Single-residue swaps in a minibinder against a T9SS type A sorting domain-containing protein

Target, from Ignavibacteriota (possibly a single domain of the protein): MVAGFEQINEQAIRDTLASRCLNWLSENVVGIDDQGSLPLAFDLKQNYPNPFNPSTKIAFTLSEKSLTTLKVYDILGNEIITLINEEKPAGTYEVNFDASKLSSGVYLYKLQSNGLVQTRKMLMLK

Starting binder, 66 residues: GPSSSENEKIFEALLESVKAIKNNEKPTKEQKEYQLDILAEAADDYIPDEEMKEAFKEIVERMMEQ

The site on the target comprises strand residues G105, V106, L108, K121, M122 and L123, together with loop residues N50, P51, I75, L76, G77, S104, L125 and K126. The binder meets it mainly with helices 1 and 2. All structures here are predicted, and each outcome is computed from the modelled interface rather than measured. Every step makes one swap in the best design so far and is compared with that design.

Step 1. A55R changes a helix 3 alanine that has no steady contact with the target. The design ranks about the same, and the swap is not kept. The arginine forms no lasting contact either, so this position probably lies too far from the interface for its added charge to matter.

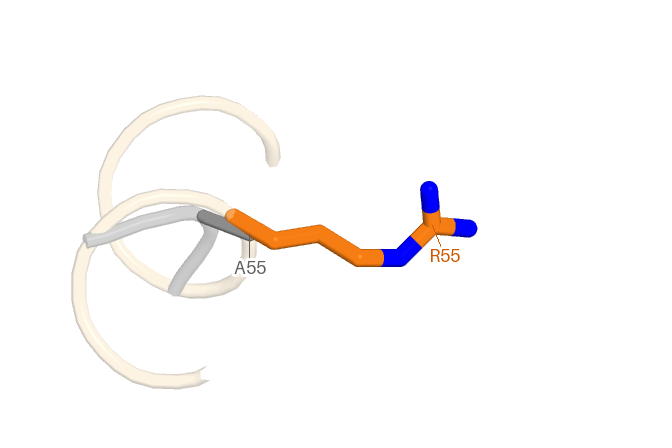
A55R, with the old side chain gray and the new one orange; target residues, blue in these close-ups, are too distant to be drawn here. Here and below, any dashes link polar atoms that lie close in one sampled model; the description keeps to bonds found in a majority of the models.

Step 2. Y46T replaces a helix 2 tyrosine that rests against target N50, P51 and L123 and hydrogen-bonds to N50 and the L123 backbone. Predicted binding is essentially unchanged, and tyrosine stays. Threonine touches P51 and L123 but makes neither hydrogen bond. Binder L39 and A42 lose their target contacts, while binder I10 gains target P51 and binder A13 and L14 gain target L123. The gains on helix 1 may offset the losses on helix 2.

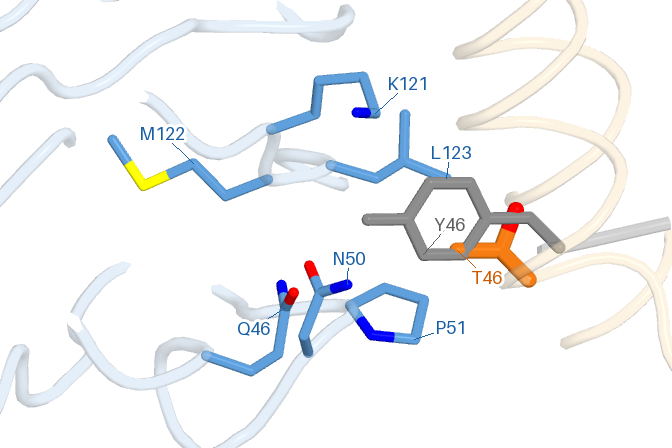
Y46T beside target N50, P51 and L123.

Step 3. A42M lengthens a helix 2 residue that lies against target K121. The variant is predicted to bind worse and is dropped. Methionine reaches target V106 and L123 as well as K121, but binder D45 loses its salt bridge to K121 and binder Y46 no longer rests against target N50. The larger side chain appears to gain its contacts at its neighbors' expense.

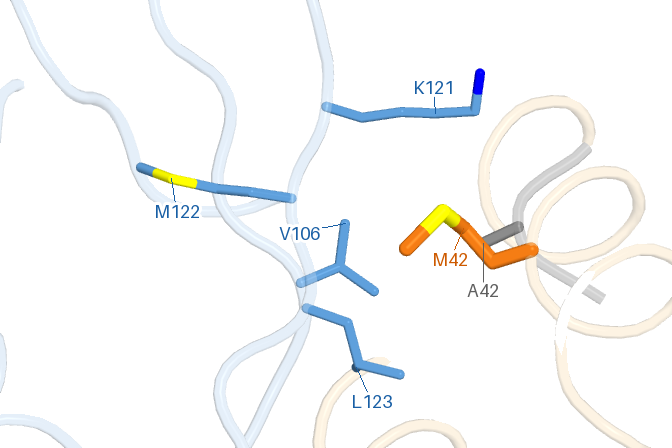
A42M with target V106, K121 and L123.

Step 4. S17L alters a helix 1 serine that hydrogen-bonds to the backbone of target V106. The calculation strongly disfavors it, and serine is retained. Leucine touches target I75, G105 and V106 but cannot form the hydrogen bond. The binder also settles differently, with its I21 leaving target I75 and its N24 leaving target L76. Nonpolar contact seems a poor substitute for a polar partner to the V106 backbone.

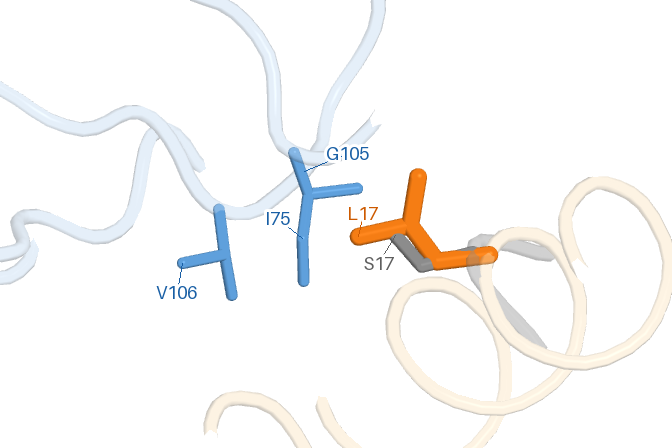
S17L near target I75, G105 and V106, with the old binder laid onto the new pose.

Step 5. Q35R exchanges a helix 2 glutamine that contacts target I75 and L76 and hydrogen-bonds to the L76 backbone. This swap is predicted to boost binding, and the variant becomes the best design so far. Arginine preserves those interactions, and binder L14 now reaches target L123. The contacts do not fully explain the gain, though arginine's long chain and charged tip may suit a loop offering both nonpolar side chains and backbone carbonyls.

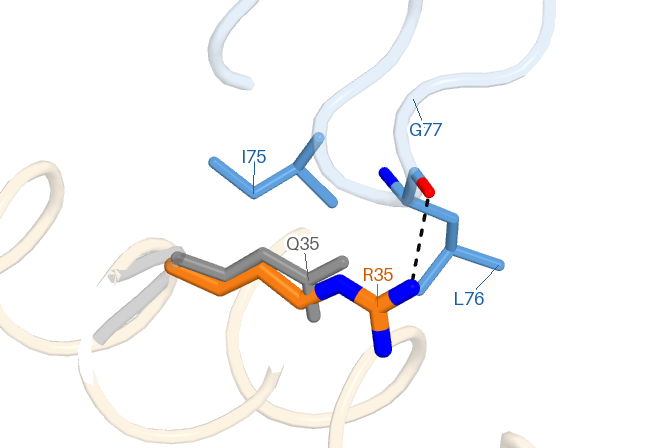
Q35R at the target loop of I75, L76 and G77.

Step 6. R35Y puts an aromatic ring in place of that arginine, which lies along target I75 and L76 and bonds to the L76 backbone. The design ranks worse, so R35 remains. Tyrosine covers target I75, L76 and G77, but the backbone hydrogen bond disappears, as does the contact between binder L14 and target L123. The rigid ring probably cannot bring its hydroxyl to the spot that a flexible side chain reaches.

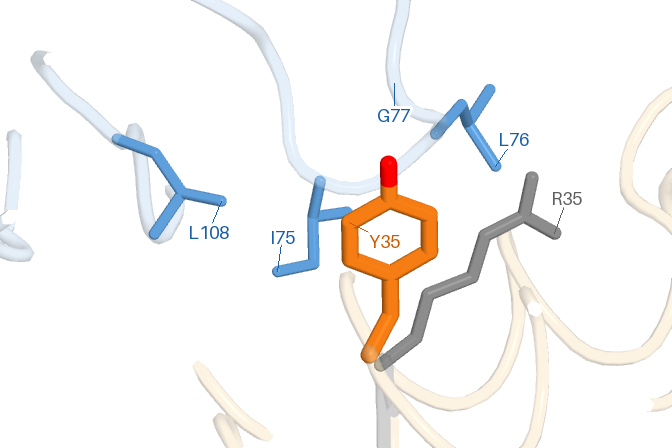
R35Y with target I75, L76, G77 and L108.

Step 7. I38H changes a helix 2 isoleucine that sits against target I75 and L108. It is expected to reduce affinity sharply and is discarded. The prediction yields no reliable placement of the binder, so the histidine's contacts cannot be assigned. A flat, polar ring is plausibly a poor match for these aliphatic target residues.

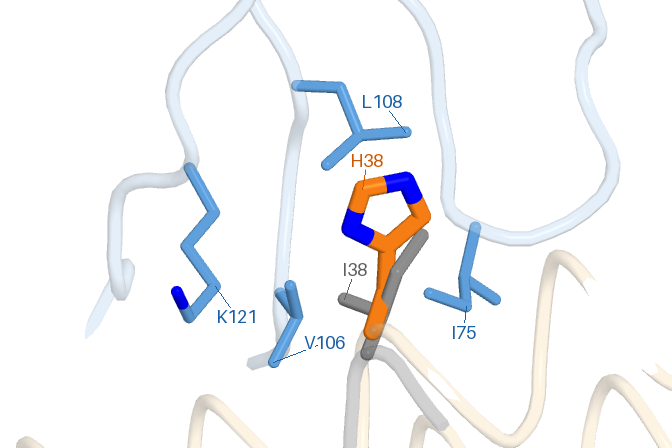
I38H among target I75, V106, L108 and K121.

Step 8. A20G removes the methyl group of a helix 1 alanine that only grazes target I75 and L76. The variant is predicted to bind far worse, and alanine is kept. Glycine retains just a faint contact with L76. So small a change in contacts does not account for the outcome; one possibility is that glycine's flexibility weakens the helix.

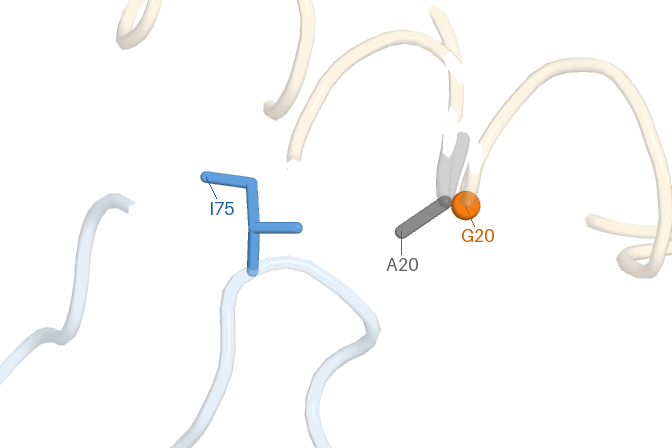
A20G next to target I75.

Step 9. I38Y introduces a larger side chain where the binder's isoleucine meets target I75 and L108. The design ranks far worse and is set aside. Tyrosine still touches L108 and extends to target K121, but it loses I75. As with histidine, a ring with a polar group seems unable to fill the space as the compact, branched isoleucine does.

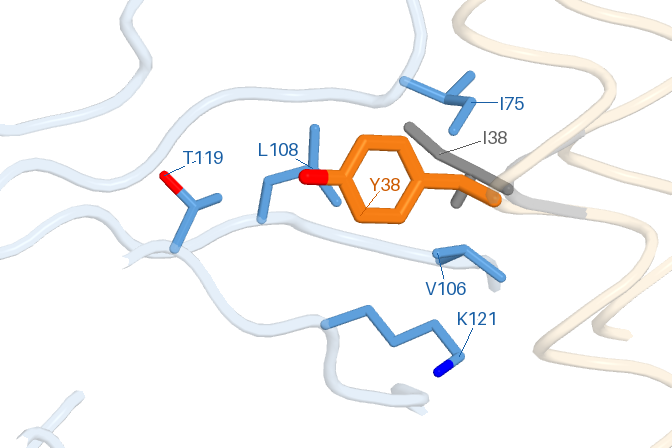
I38Y with target I75, L108 and K121.

Step 10. I10K replaces a helix 1 isoleucine that, in the best design so far, leans on target L125. The swap is predicted to diminish binding greatly, and I10 stays. Lysine also touches L125, so the contacts alone do not explain the drop. The likely cost is placing a charged, flexible side chain against a nonpolar part of the target.

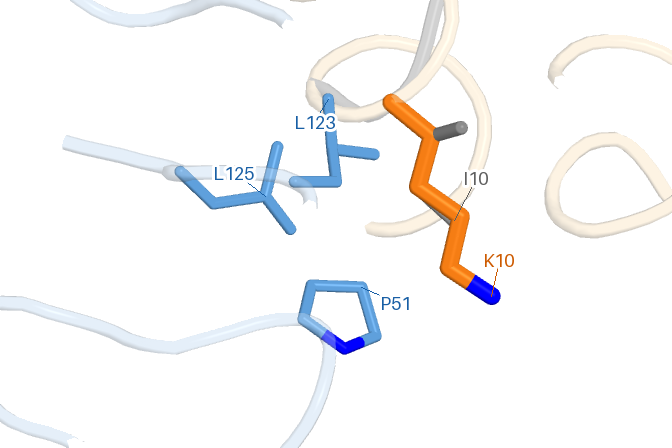
I10K near target P51, L123 and L125, with the old binder laid onto the new pose.

Step 11. L39F enlarges a helix 2 leucine that contacts target I75 and V106. It is heavily disfavored by the calculation and is not adopted. Phenylalanine keeps I75 but loses V106. Although binder I21 picks up target L76, binder R35 loses its contact with L76, including the backbone hydrogen bond. The ring is hydrophobic but apparently the wrong shape, and it may push helix 2 out of position.

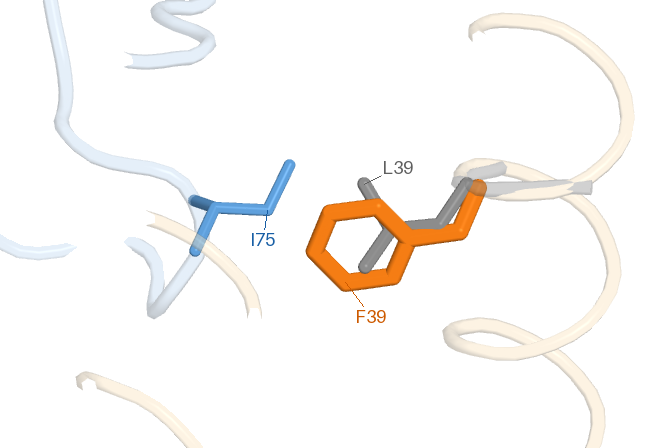
L39F beside target I75, with the old binder laid onto the new pose.

Step 12. R35L puts a purely nonpolar residue where arginine touches target I75 and L76 and bonds to the L76 backbone. The variant ranks far worse, and arginine is again retained. Leucine contacts only L76, with no hydrogen bond; binder I38 also loses target I75, and binder L14 loses target L123. Together with the tyrosine result, this suggests that position 35 needs a flexible hydrogen-bond donor, despite the nonpolar side chains around it.

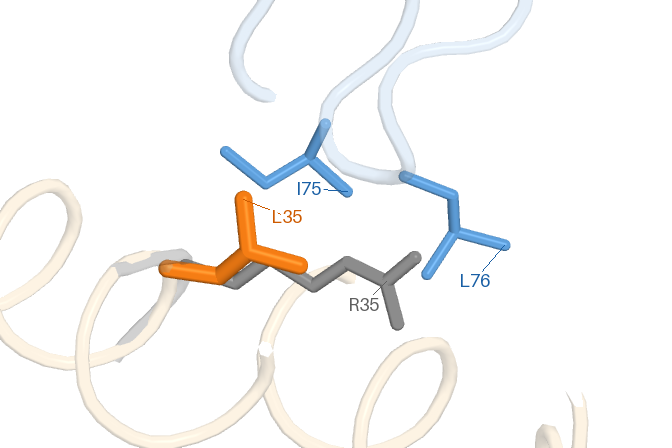
R35L with target I75 and L76.

Step 13. Y46F removes the hydroxyl from the binder tyrosine that lies against target N50, P51 and L123 and hydrogen-bonds to N50 and the L123 backbone. This is expected to reduce affinity, so Y46 is kept. The ring touches the same residues, but the hydrogen bonds are gone. Threonine also lacked them in step 2, in the starting design, with no clear penalty. The hydroxyl may therefore matter when a large ring occupies this spot, whereas a small residue allows compensating contacts elsewhere.

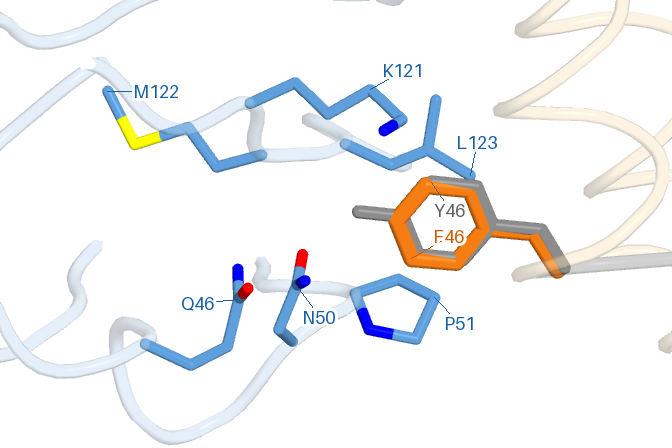
Y46F beside target N50, P51 and L123.

Step 14. S17Q lengthens the helix 1 serine, which now touches target I75 as well as bonding to the V106 backbone. The variant is predicted to bind better and becomes the best design so far, carrying R35 with it. Glutamine maintains the hydrogen bond while lying against target I75, G105 and V106. Binder E6, I10 and A13 gain contacts with target L125, L123 and S104, respectively. Binder L14 and N24 lose theirs, and binder Y46 gives up its bond to the target L123 backbone. Glutamine probably succeeds by combining leucine's coverage with serine's hydrogen bonding.

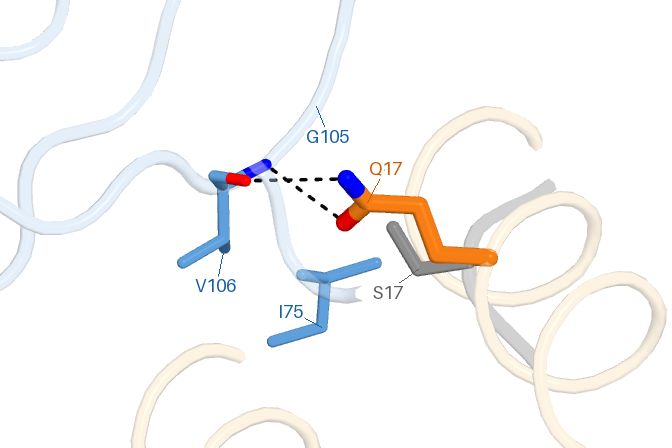
S17Q near target I75, G105 and V106, with the old binder laid onto the new pose.

Step 15. L39A shortens the binder leucine that rests on target I75 and V106. The design ranks far worse, and L39 stays. Alanine only brushes I75, and binder I38 loses I75 too. New contacts from binder L14 to target V106 and from binder I21 to target L76 evidently do not compensate. With both a larger and a smaller residue disfavored, this position seems to need a side chain of about leucine's size.

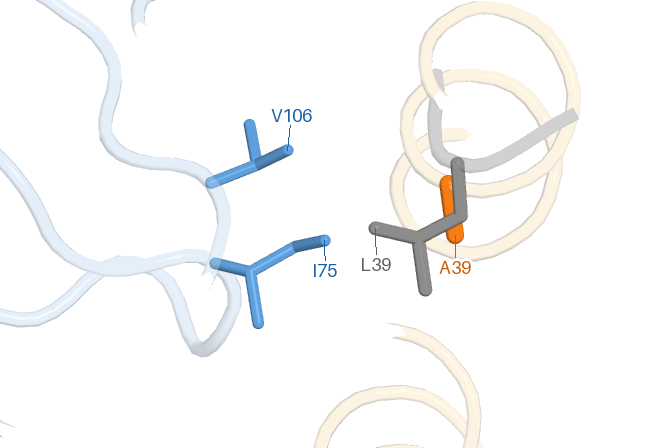
L39A with target I75 and V106.

Step 16. I38E places an acid where the binder's isoleucine contacts target I75 and L108. A large loss of binding is predicted, and the swap is dropped. Glutamate forms a salt bridge with target K121 but abandons I75 and L108. Binder E41 and D45 already pair with that lysine, so a further acid probably adds little. Histidine, tyrosine and glutamate together point to a need for aliphatic contact here.

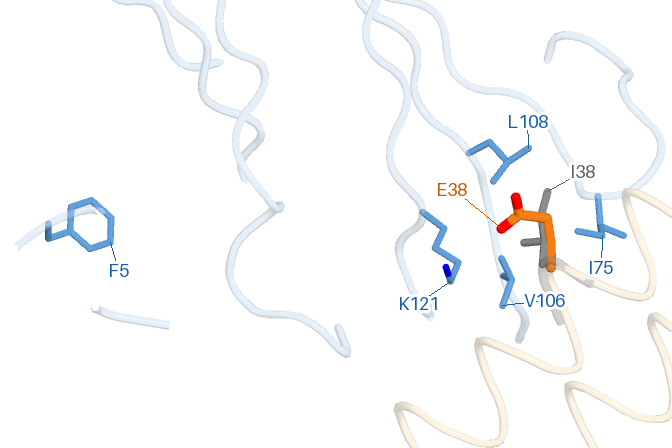
I38E among target I75, V106, L108 and K121.

Step 17. A13T modifies a helix 1 alanine that touches target S104. The calculation shows no clear preference, and alanine is kept. Threonine touches S104 too, without adding a hydrogen bond, while binder E6 loses its contact with target L125. There appears to be room for a slightly larger residue, but no benefit from this one.

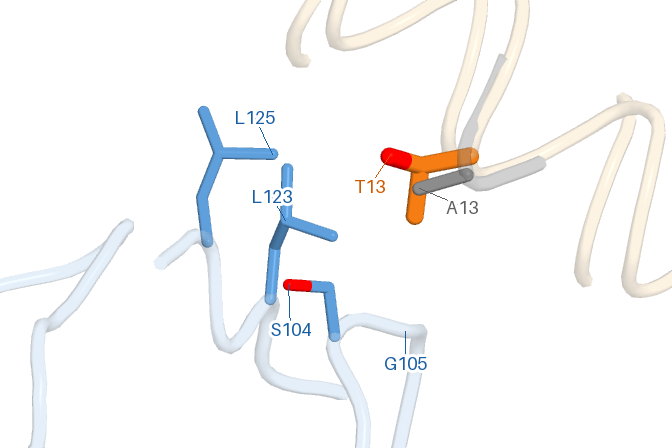
A13T with target S104, G105, L123 and L125.

Step 18. I21V trims a helix 1 isoleucine that lies against target I75. The variant ranks about level with the best design so far and does not replace it. Valine maintains the I75 contact, suggesting that the shorter branched side chain is sufficient here.

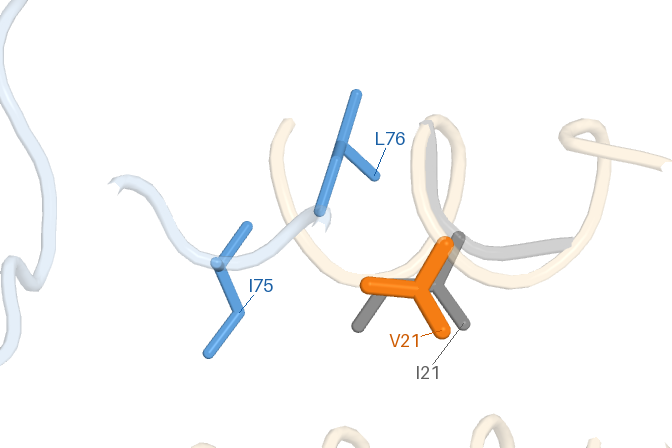
I21V next to target I75 and L76.

Step 19. Q17A cuts back the binder glutamine that covers target I75, G105 and V106 and bonds to the V106 backbone. The variant is predicted to bind far worse, so Q17 remains. Alanine makes only marginal contact with I75, and binder E6 and A13 lose target L125 and S104, though binder N24, R35 and I38 gain contacts elsewhere. Alanine and leucine both lack the hydrogen bond that serine and glutamine make, which suggests that this bond anchors helix 1.

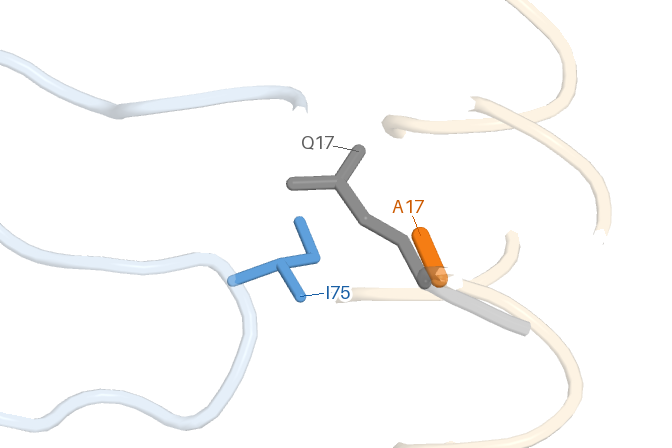
Q17A beside target I75, with the old binder laid onto the new pose.

The best design overall is that of step 14, carrying Q35R and S17Q. It ranks far better than the start, and its interface is predicted with confidence.

Final binder: GPSSSENEKIFEALLEQVKAIKNNEKPTKEQKEYRLDILAEAADDYIPDEEMKEAFKEIVERMMEQ

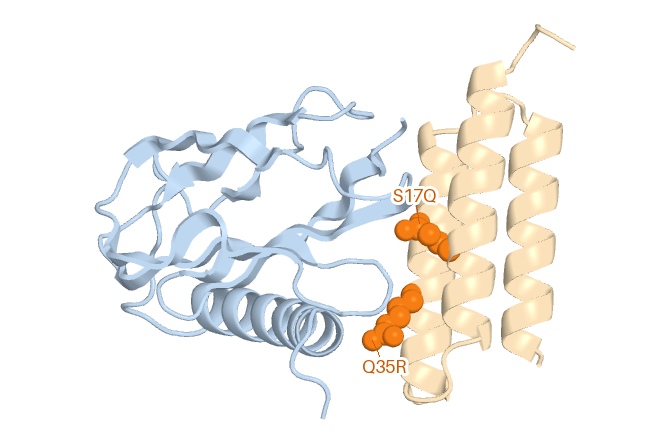
The final complex, with the target pale blue, the binder pale orange and the side chains that differ from the start shown as orange spheres.

Against this target, the predictions favor a close-fitting nonpolar core combined with hydrogen bonds to the target backbone. Binder I38 and L39 form the core over target I75, V106 and L108, and binder I10 covers target L123 and L125; these positions appear to need medium-sized aliphatic side chains. Binder positions 17 and 35 do best with long, flexible polar residues, glutamine for the target V106 backbone and arginine for the target L76 backbone.

Around this core, the predictions favor alanine at binder positions 20 and 42, the latter leaving room for binder E41 and D45 to pair with target K121. Binder Y46, beside target N50 and P51, ranks above phenylalanine, although threonine is tolerated in the starting design. Binder positions 13 and 21 accept conservative swaps, and position 55 is indifferent to arginine.

The calculation disfavors rings at binder positions 35, 38 and 39, lysine at 10, glutamate at 38, alanine at 39, glycine at 20 and methionine at 42. It also disfavors every tested swap that gives up the backbone hydrogen bond at 17 or 35, even when the new side chain touches more of the target.